Designing a minibinder for a hemerythrin-like protein

The target is a hemerythrin-like domain-containing protein from Betaproteobacteria.

Target sequence: MTNPMLSGGDAATFDDPLAMLLACHVRIRKQLATLARLERHLPEHGHDEDARAAARAILRYFDSAAVQHHEDEEASLLPRLVARAADARPLADRLLREHGELAARWRSLRPLLSGIAAAQRSVLPPKLVHDIASAYRAHIEVEESELIPLARATLPAGEIAAIGREMAERRGVAIPG

Starting binder sequence: MKLSYEELYAEYQRLKRLALTGKISSKTYFDKIDELYDKNDAEFMDYYFDLITPFDLREEIKKYKKQ

Folding the sequences together gives this model.
Amino acid sequence: MTNPMLSGGDAATFDDPLAMLLACHVRIRKQLATLARLERHLPEHGHDEDARAAARAILRYFDSAAVQHHEDEEASLLPRLVARAADARPLADRLLREHGELAARWRSLRPLLSGIAAAQRSVLPPKLVHDIASAYRAHIEVEESELIPLARATLPAGEIAAIGREMAERRGVAIPG
Amino acid sequence: MKLSYEELYAEYQRLKRLALTGKISSKTYFDKIDELYDKNDAEFMDYYFDLITPFDLREEIKKYKKQ
């Protein structure tokens, strides 16, 4: 019997690493939506059980999976793309800069979410929430409209497979062989 | 000893079903998901599992009760 999770309805696999990167964008958008709902929830409900669970989920996602998503691009995808298409360097430089800006915005938001999760805070600044969500959405729109299509057009199958292996290794996951 | 990918997915699905059918609270569900991550260093769950986020679980429970 085949493993339904690997053949699945849940996500793209590391056999198609570019589709996996796109699947991560879906998850990022879900977390940003949860963040927006948390910000609206707090004035009426404070740090109730739902708010604390939301804060913990957002913290776990952006401290782990979101970081790994940027590492996939920075360490595995972008160097290969630039090596094969020198014209991609301005796009790569832009995306690296944006990763740094997103990380800085996350560092500002993270302690506020930690306070909510610990039942010590019941406010999120609306501007900070809006700004990080807008910056993230604009960033992943560039990746979806420019980065991924260029990678598909430029990278041969062997390099795509190498990216997938590196993504799986980064996460401690074995790729069927 | 860490759970395998298949064991993690099965446990996630079990917890989700318990929460949707009201057999555990939303708080218990998220506490156990956090525990599953921590005991297994299972960051890959975010890539492979389409995890129900908070607020979404509440909406799914409401939909289930209306059926």
């Amino acid at each position: 019997m085949t493993n339904p999770m690997l053949s699945g309805g849940d996500a793209a696999t590391f056999d198609d690493p570019l589709a996996m990167l796109l699947a991560c964008h879906v998850r990022i958008r879900k977390q940003l939506a949860t963040l927006a709902r948390l910000e609206r929830h707090l004035p009426e409900h404070g740090h109730d059980e739902d708010a604390r669970a939301a804060a913990r989920a957002i913290l776990r996602y952006f401290d782990s999976a979101a970081v790994q998503h940027h590492e996939d691009e920075e360490a595995s995808l972008l160097p290969r793309l630039v090596a094969r298409a020198a014209d991609a360097r301005p796009l790569a430089d832009r995306l690296l800069r944006e990763h740094g800006e997103l990380a800085a915005r996350w560092r500002s938001l993270r302690p506020l979410l930690s306070g909510i999760a610990a039942a010590q805070r019941s406010v999120l600044p609306p501007k900070l929430v809006h700004d990080i969500a807008s910056a993230y959405r604009a960033h992943i729109e560039v990746e979806e409209s420019e980065l991924i299509p260029l990678a598909r057009a430029t990278l041969p199958a062997g390099e795509i497979a190498a990216i997938g292996r590196e993504m799986a290794e980064r996460r401690g996951v074995a790729i069927p062989g | 000893m860490k759970l395998s990918y298949e064991e993690l997915y099965a446990e996630y699905q079990r917890l989700k079903r318990l929460a949707l059918t009201g057999k555990i609270s939303s708080k218990t569900y998220f506490d156990k998901i956090d525990e599953l991550y921590d005991k297994n260093d299972a960051e890959f769950m975010d890539y492979y599992f389409d995890l129900i986020t908070p607020f979404d679980l509440r909406e799914e429970i409401k939909k289930y009760k209306k059926q």

All structures and binding effects described here are predicted by computer, and none has been measured in a laboratory.

1. What does Y37E+D50Y do to the starting binder, our first parent? Both positions lie in its second helix, where Tyr37 packs against target Arg60 and Asp50 forms a salt bridge with target Lys30. The pair is predicted to be damaging, and the parent stays. The design has no reliable binding pose, so its contacts cannot be read. Losing an aromatic contact and a charge pair together may be the cause, but neither mutation can be blamed individually.

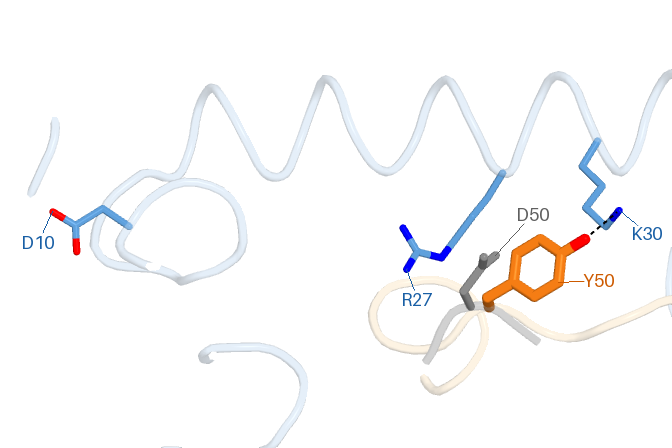
D50Y is shown with target Asp10, Arg27 and Lys30, with the old side chain in gray, the new one in orange and target residues in blue. Throughout, dashed lines are the polar contacts of just the one model drawn; the text counts only contacts that most of the models share.

2. Binder Asp34, in the second helix, forms salt bridges with target Arg56 and Arg60. How does D34Q, which substitutes a neutral amide, compare? It is predicted to be tolerated, with no gain that would displace the parent. Gln34 hydrogen-bonds to Arg60, while binder Tyr37 gains a hydrogen bond to target Ser64. These polar contacts may make up for the missing charge.

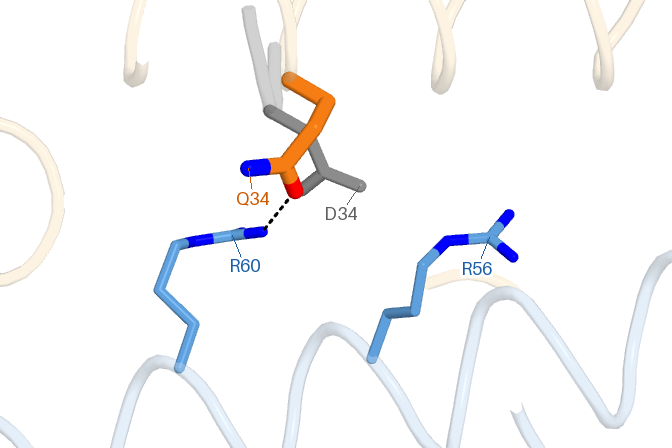
D34Q is shown beside target Arg56 and Arg60.

3. What follows from Y47P+T53S? Binder Tyr47, in the second helix, packs against target Met20, Cys24, Ala65 and Arg171, hydrogen-bonds to Asp72 and Arg171, and makes a backbone hydrogen bond with Arg27. Binder Thr53, in the following loop, hydrogen-bonds to target Thr34. The design scores about level with the parent and is not kept. The binder shifts, with Pro47 resting on target Ala23 and Ser53 against Thr34. Despite its many contacts, Tyr47 appears replaceable, perhaps because the binder can settle in another way.

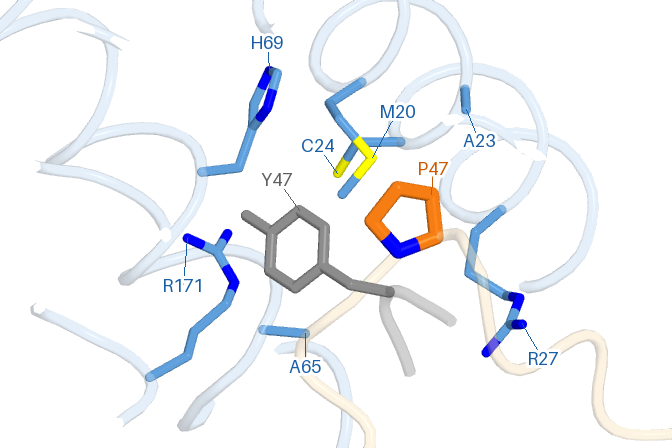
Y47P is shown among target residues including Met20, Ala23, Cys24, Arg27 and Arg171.

4. Binder Phe55, in the third helix, lies among target Thr34, Arg37, Leu38, His41, Asp50 and Ala54, and makes a backbone hydrogen bond with Arg37. What is the effect of F55S? It is computed to be strongly unfavorable, and the parent stands. No dependable pose remains. Since this mutation is made alone, it points directly to Phe55 as an anchor: a small, polar serine probably cannot fill the space that the ring occupies between the target's helices.

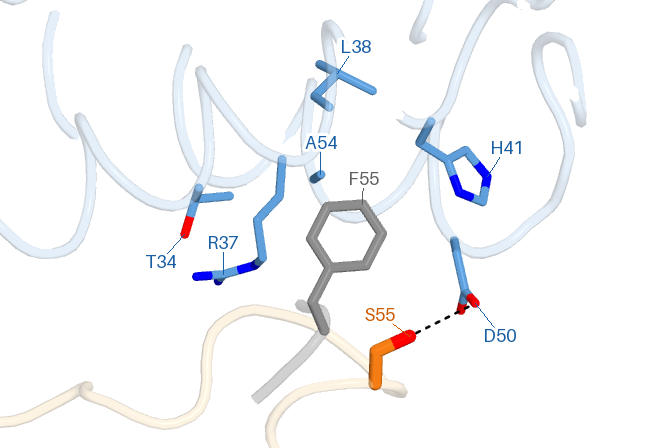
F55S is shown with target Thr34, Arg37, Leu38, His41, Asp50 and Ala54.

5. How does Y37I+P54E fare? Binder Tyr37 leans on target Arg60, and Pro54, in the third helix, sits against target Ala53, Ala54 and Ala57. This design scores far below the parent and is dropped. Its placement on the target is uncertain. A plausible reason is that a charged glutamate suits the small nonpolar alanine patch poorly, though the isoleucine may also contribute.

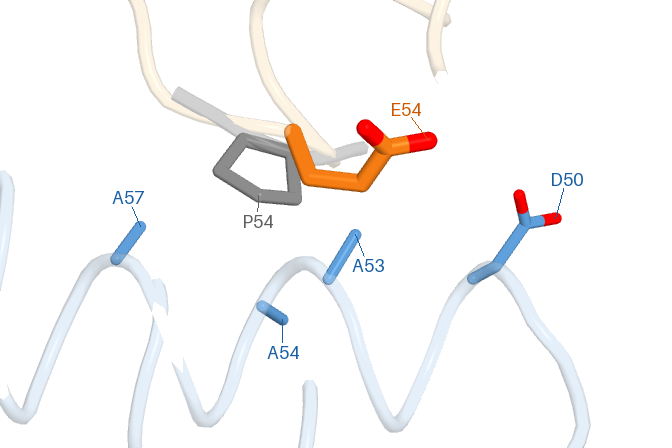
P54E is shown near target Asp50, Ala53, Ala54 and Ala57.

6. Binder Glu43, in the second helix, touches target Ser64, and Arg58, in the third, forms a salt bridge with target Asp50. What happens with E43H+R58Y? The predicted effect is neutral, so the parent is retained. His43 still touches Ser64, while Tyr58 finds no lasting partner. The Arg58 salt bridge seems dispensable here, as exposed charge pairs often are when water competes for both groups.

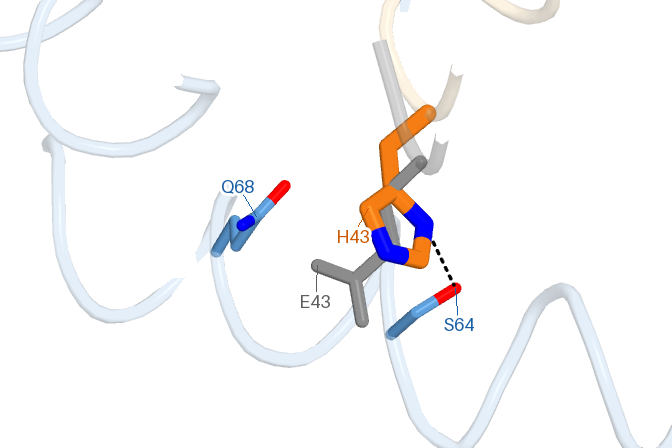
E43H is shown with target Ser64 and Gln68.

7. What comes of Y37V+Y48S, which shrinks two aromatics in the second helix? Binder Tyr37 contacts target Arg60, and Tyr48 packs against target Phe14, Met20 and Val173. The pair is predicted to be tolerated, without replacing the parent. Val37 still packs on Arg60, whereas Ser48 only grazes the target. Neither ring appears essential in this pose, and valine's success at keeping the contact suggests that P54E was the larger problem in design 5.

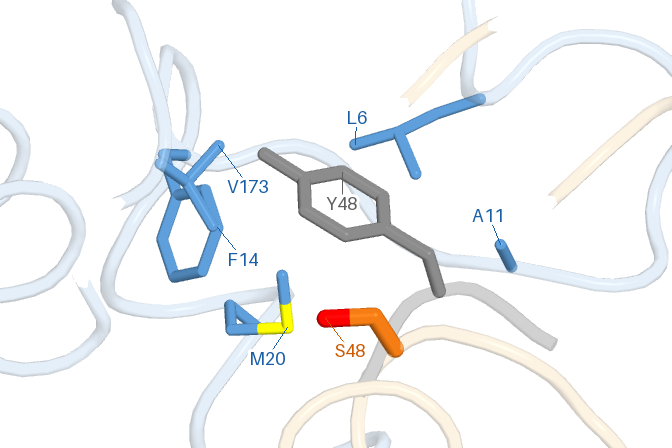
Y48S is shown with target Leu6, Ala11, Phe14, Met20 and Val173.

8. Binder Phe30, in the second helix, rests on target Ala53. What difference does the added hydroxyl of F30Y make? The design scores about the same as the parent, which stays. Tyr30 keeps the Ala53 contact, while a few contacts of binder Tyr5 and Tyr47 lapse. The ring probably does the work, with the hydroxyl finding no steady partner.

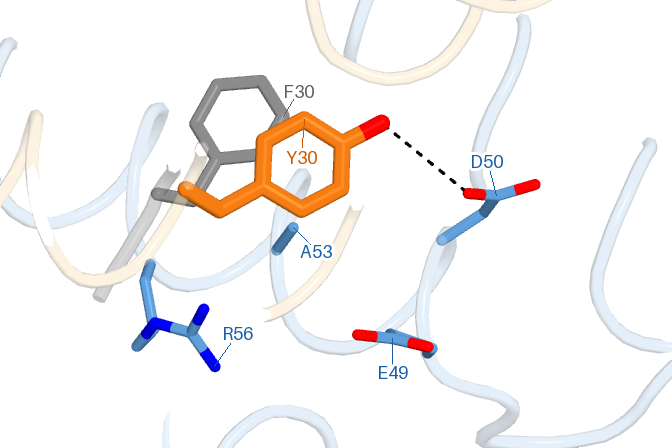
F30Y is shown beside target Glu49, Asp50, Ala53 and Arg56.

9. How does the second helix respond to Y37D+Y47S+D50I? The parent's Tyr37 packs on target Arg60, its Tyr47 reaches target Met20, Cys24 and Arg171 among others, and its Asp50 pairs with target Lys30. The combination is predicted to be severely damaging and is discarded. It yields no trustworthy pose. Like design 1, it puts an acid at position 37 and a hydrophobic side chain at 50, so either change, or their sum, could be responsible.

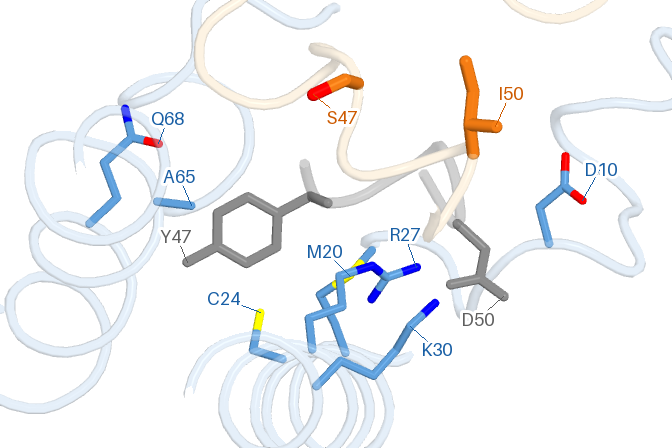
Y47S and D50I are shown with the variant laid onto the parent's pose, near target residues including Met20, Cys24, Arg27 and Lys30.

10. What does Y5I+Y47R+F55E do across all three helices? Binder Tyr5 touches target Met5, Tyr47 lies against target Met20, Cys24 and Arg171, and Phe55 nestles beside target Leu38 and His41. The result is computed to be highly unfavorable, leaving the parent in place. The binder cannot be placed with confidence. Given design 4, losing the Phe55 ring could be explanation enough, and the other mutations cannot be judged.

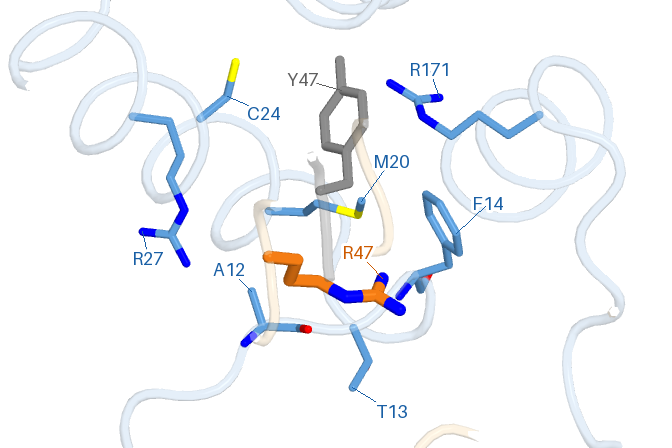
Y47R is shown among target residues including Phe14, Met20, Cys24, Arg27 and Arg171.

11. What if one aromatic grows while another shrinks, as in Y37W+F55S? Binder Tyr37 packs against target Arg60, and Phe55 against the pocket around target Leu38. The design scores far below the parent and is set aside. Again there is no settled pose. F55S alone has a similar effect, so tryptophan at 37 evidently offers no rescue.

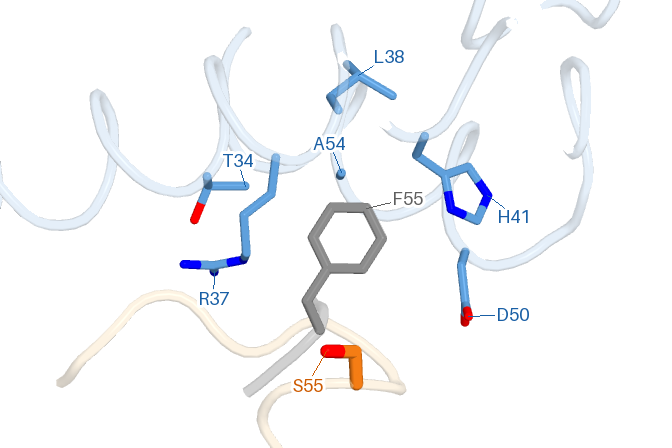
F55S, from Y37W+F55S, is shown with target Thr34, Arg37, Leu38, His41, Asp50 and Ala54.

12. Binder Tyr9, in the first helix, has no steady target contact, while Tyr47 hydrogen-bonds to target Asp72 and Arg171. What happens when Y9F+Y47F removes both hydroxyls? Predicted binding is essentially unchanged, and the parent continues. Phe9 now touches target Met5. Phe47 packs against target Phe14, Met20, Cys24 and Arg171 and keeps the backbone bond with Arg27. The lost hydrogen bonds probably add little, or the new packing offsets them.

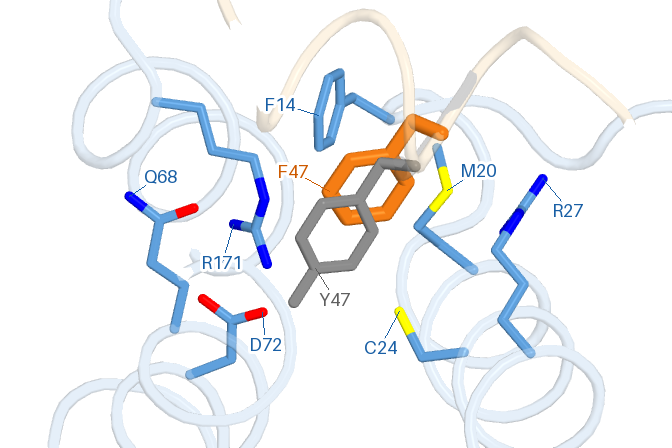
Y47F is shown among target residues including Phe14, Met20, Cys24, Asp72 and Arg171.

13. What is the outcome of Y5K+Y9K+L51G? In the first helix, binder Tyr5 touches target Met5 and Tyr9 has no regular partner, while Leu51, in the loop before the third helix, makes a backbone hydrogen bond with target Lys30. The combination is predicted to be advantageous and becomes the parent. The lysines hardly engage the target, and Gly51 keeps the backbone bond. The pose shifts: binder Asp46 gains a salt bridge with target Arg27, Tyr48 packs on target Ala57, and Tyr47 leaves target Met20 and Cys24. Glycine's flexibility may allow this new fit, but no mutation is tested separately.

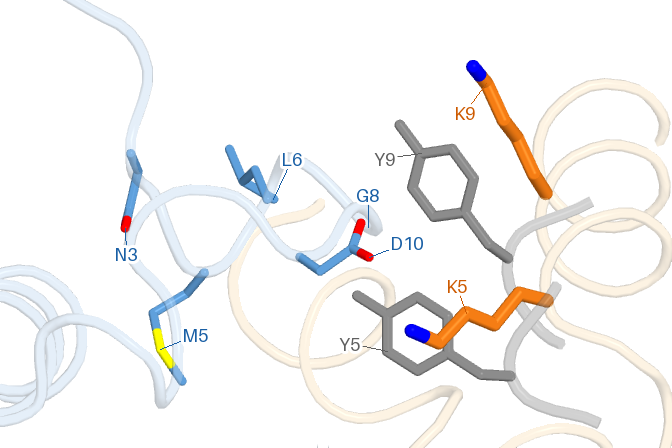
Y5K and Y9K are shown near target Asn3, Met5, Leu6, Gly8 and Asp10.

14. Binder Lys27, in the second helix, packs against target Glu49. How does K27I compare with this parent? It is computed to be strongly unfavorable and is not carried forward. No convincing pose is found. A long, positive lysine likely complements the acidic glutamate in a way that a branched, nonpolar isoleucine cannot, although this modest contact does not fully explain so large a loss.

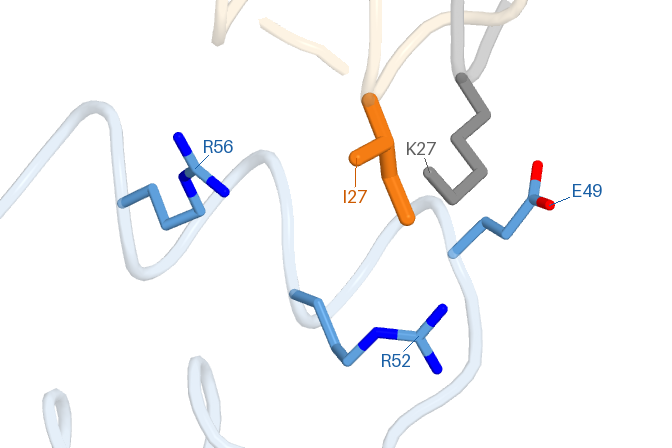
K27I is shown with target Glu49, Arg52 and Arg56.

15. What about D38L+D46P+F55L? In the second helix, binder Asp38 and Asp46 form salt bridges with target Arg60 and Arg27 respectively, while Phe55 still occupies its pocket by target Leu38. The design scores far below the parent, which remains. Its pose is unresolved. Losing the salt bridges, putting proline in a helix and trimming the anchor could each hurt, so this does not establish whether leucine alone could serve at 55.

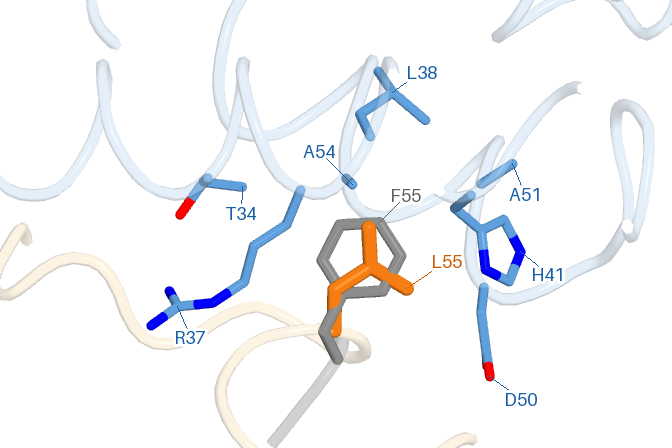
F55L is shown among target residues including Thr34, Arg37, Leu38, His41 and Ala54.

16. Binder Asp50 now forms a salt bridge with target Arg27 and a backbone hydrogen bond with target Lys30. What does D50N do by removing the charge while keeping the shape? It is computed to be favorable and gives the new parent. Asn50 only brushes target Val26, Arg27 and Lys30, but binder Met45 gains packing on Arg27, and binder Phe49 switches its backbone hydrogen bond from Lys30 to target Gln31. The benefit may come from this local rearrangement, since the contacts of Asn50 itself do not explain it.

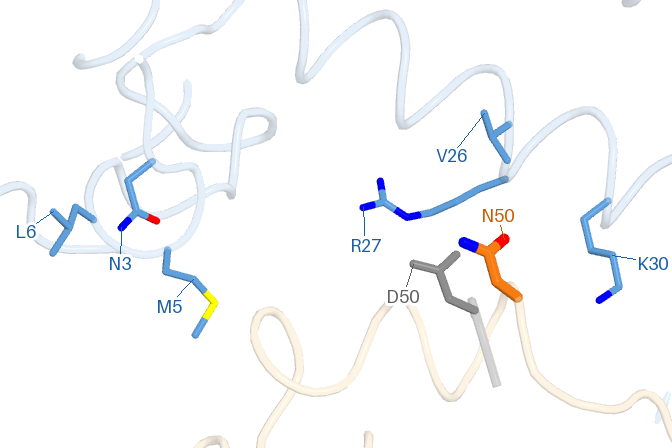
D50N is shown near target residues including Val26, Arg27 and Lys30.

17. How does F44H+D46E play out in the second helix? Binder Phe44 has no steady target contact in this parent, and Asp46 pairs with target Arg27. The pair is predicted to be very damaging, so the parent is kept. The binder shifts, with His44 still unengaged and Glu46 lying against target Tyr61 and Ala65 instead of Arg27. Binder Tyr48 also loses its packing on target Ala57 and Arg60. The longer acid may fit the Arg27 pairing poorly, though the histidine could also disturb the helix.

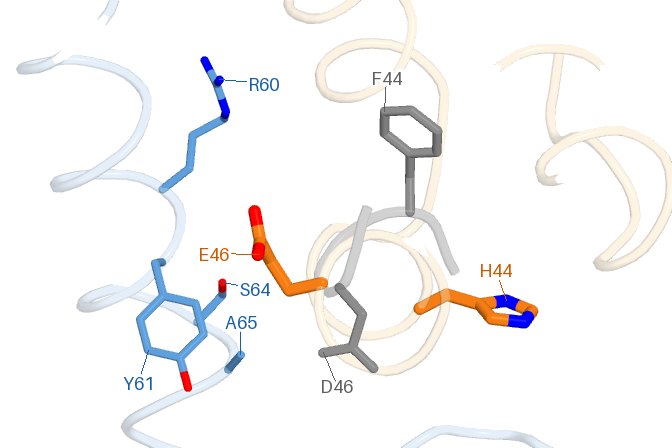
D46E and F44H are shown with the parent binder laid onto the new pose, beside target Arg60, Tyr61, Ser64 and Ala65.

18. Neither Lys32 nor Tyr47, both in the binder's second helix, makes steady contact with the target in this parent. What does K32A+Y47I bring? The design scores above the parent and is adopted. Ala32 and Ile47 also stay clear of the target, but binder Asp34 regains a salt bridge with target Arg60, Tyr48 hydrogen-bonds to that arginine, and Met45 moves onto target Ala65. The effect is probably indirect, perhaps through how the helix sits, and cannot be assigned to either mutation.

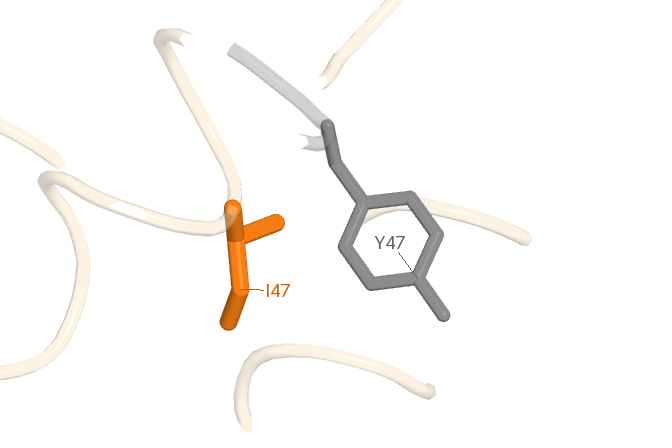
Y47I is shown with no target residue close enough to be drawn.

Design 18 is the best overall. It carries Y5K+Y9K+K32A+Y47I+D50N+L51G and scores far above the starting binder, with a confidently predicted interface.

Final binder sequence: MKLSKEELKAEYQRLKRLALTGKISSKTYFDAIDELYDKNDAEFMDIYFNGITPFDLREEIKKYKKQ

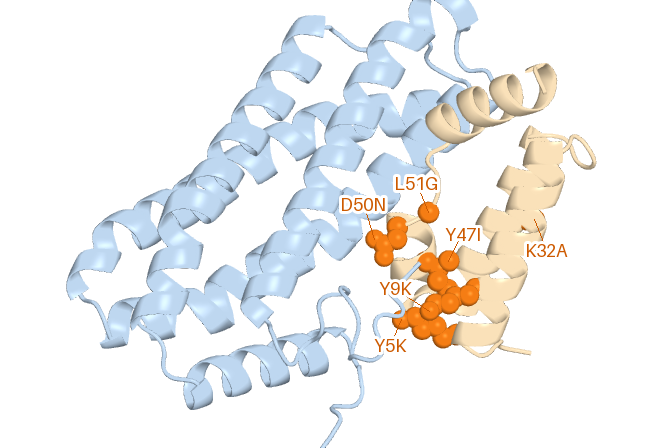
The whole final complex is shown with the target in pale blue, the binder in pale orange and side chains that differ from the start as orange spheres.

What does this target want from a binder? The predictions most clearly favor keeping Phe55, an aromatic anchor among target Thr34, Arg37, Leu38, His41, Asp50 and Ala54, and Lys27, a positive side chain beside target Glu49. Binder Pro54 and Phe30 provide nonpolar cover around target Ala53, and tyrosine serves about as well at 30.

The target's arginines are met by acids and aromatics. In the final model, binder Asp34 pairs with target Arg56 and Arg60, Asp38 with Arg60, Asp46 with Arg27, and Glu59 with Arg37, while binder Tyr37, Tyr48 and Phe49 pack against Arg60. Not every charge is needed: glutamine is tolerated at 34 in the starting pose, and neutral asparagine is favored at 50 in the shifted one. Binder Phe49, Asn50 and Gly51 hold target Lys30 through backbone hydrogen bonds, and Asn50 also hydrogen-bonds to target Arg27. Binder positions 5, 9 and 47 need no aromatic ring.

The predictions argue against a small polar residue at 55 and isoleucine at 27. With less certainty, because these mutations come only in combinations, they also disfavor an acid at 37 or 54, a bulky hydrophobic residue at 50, and replacing Asp46 once it pairs with target Arg27.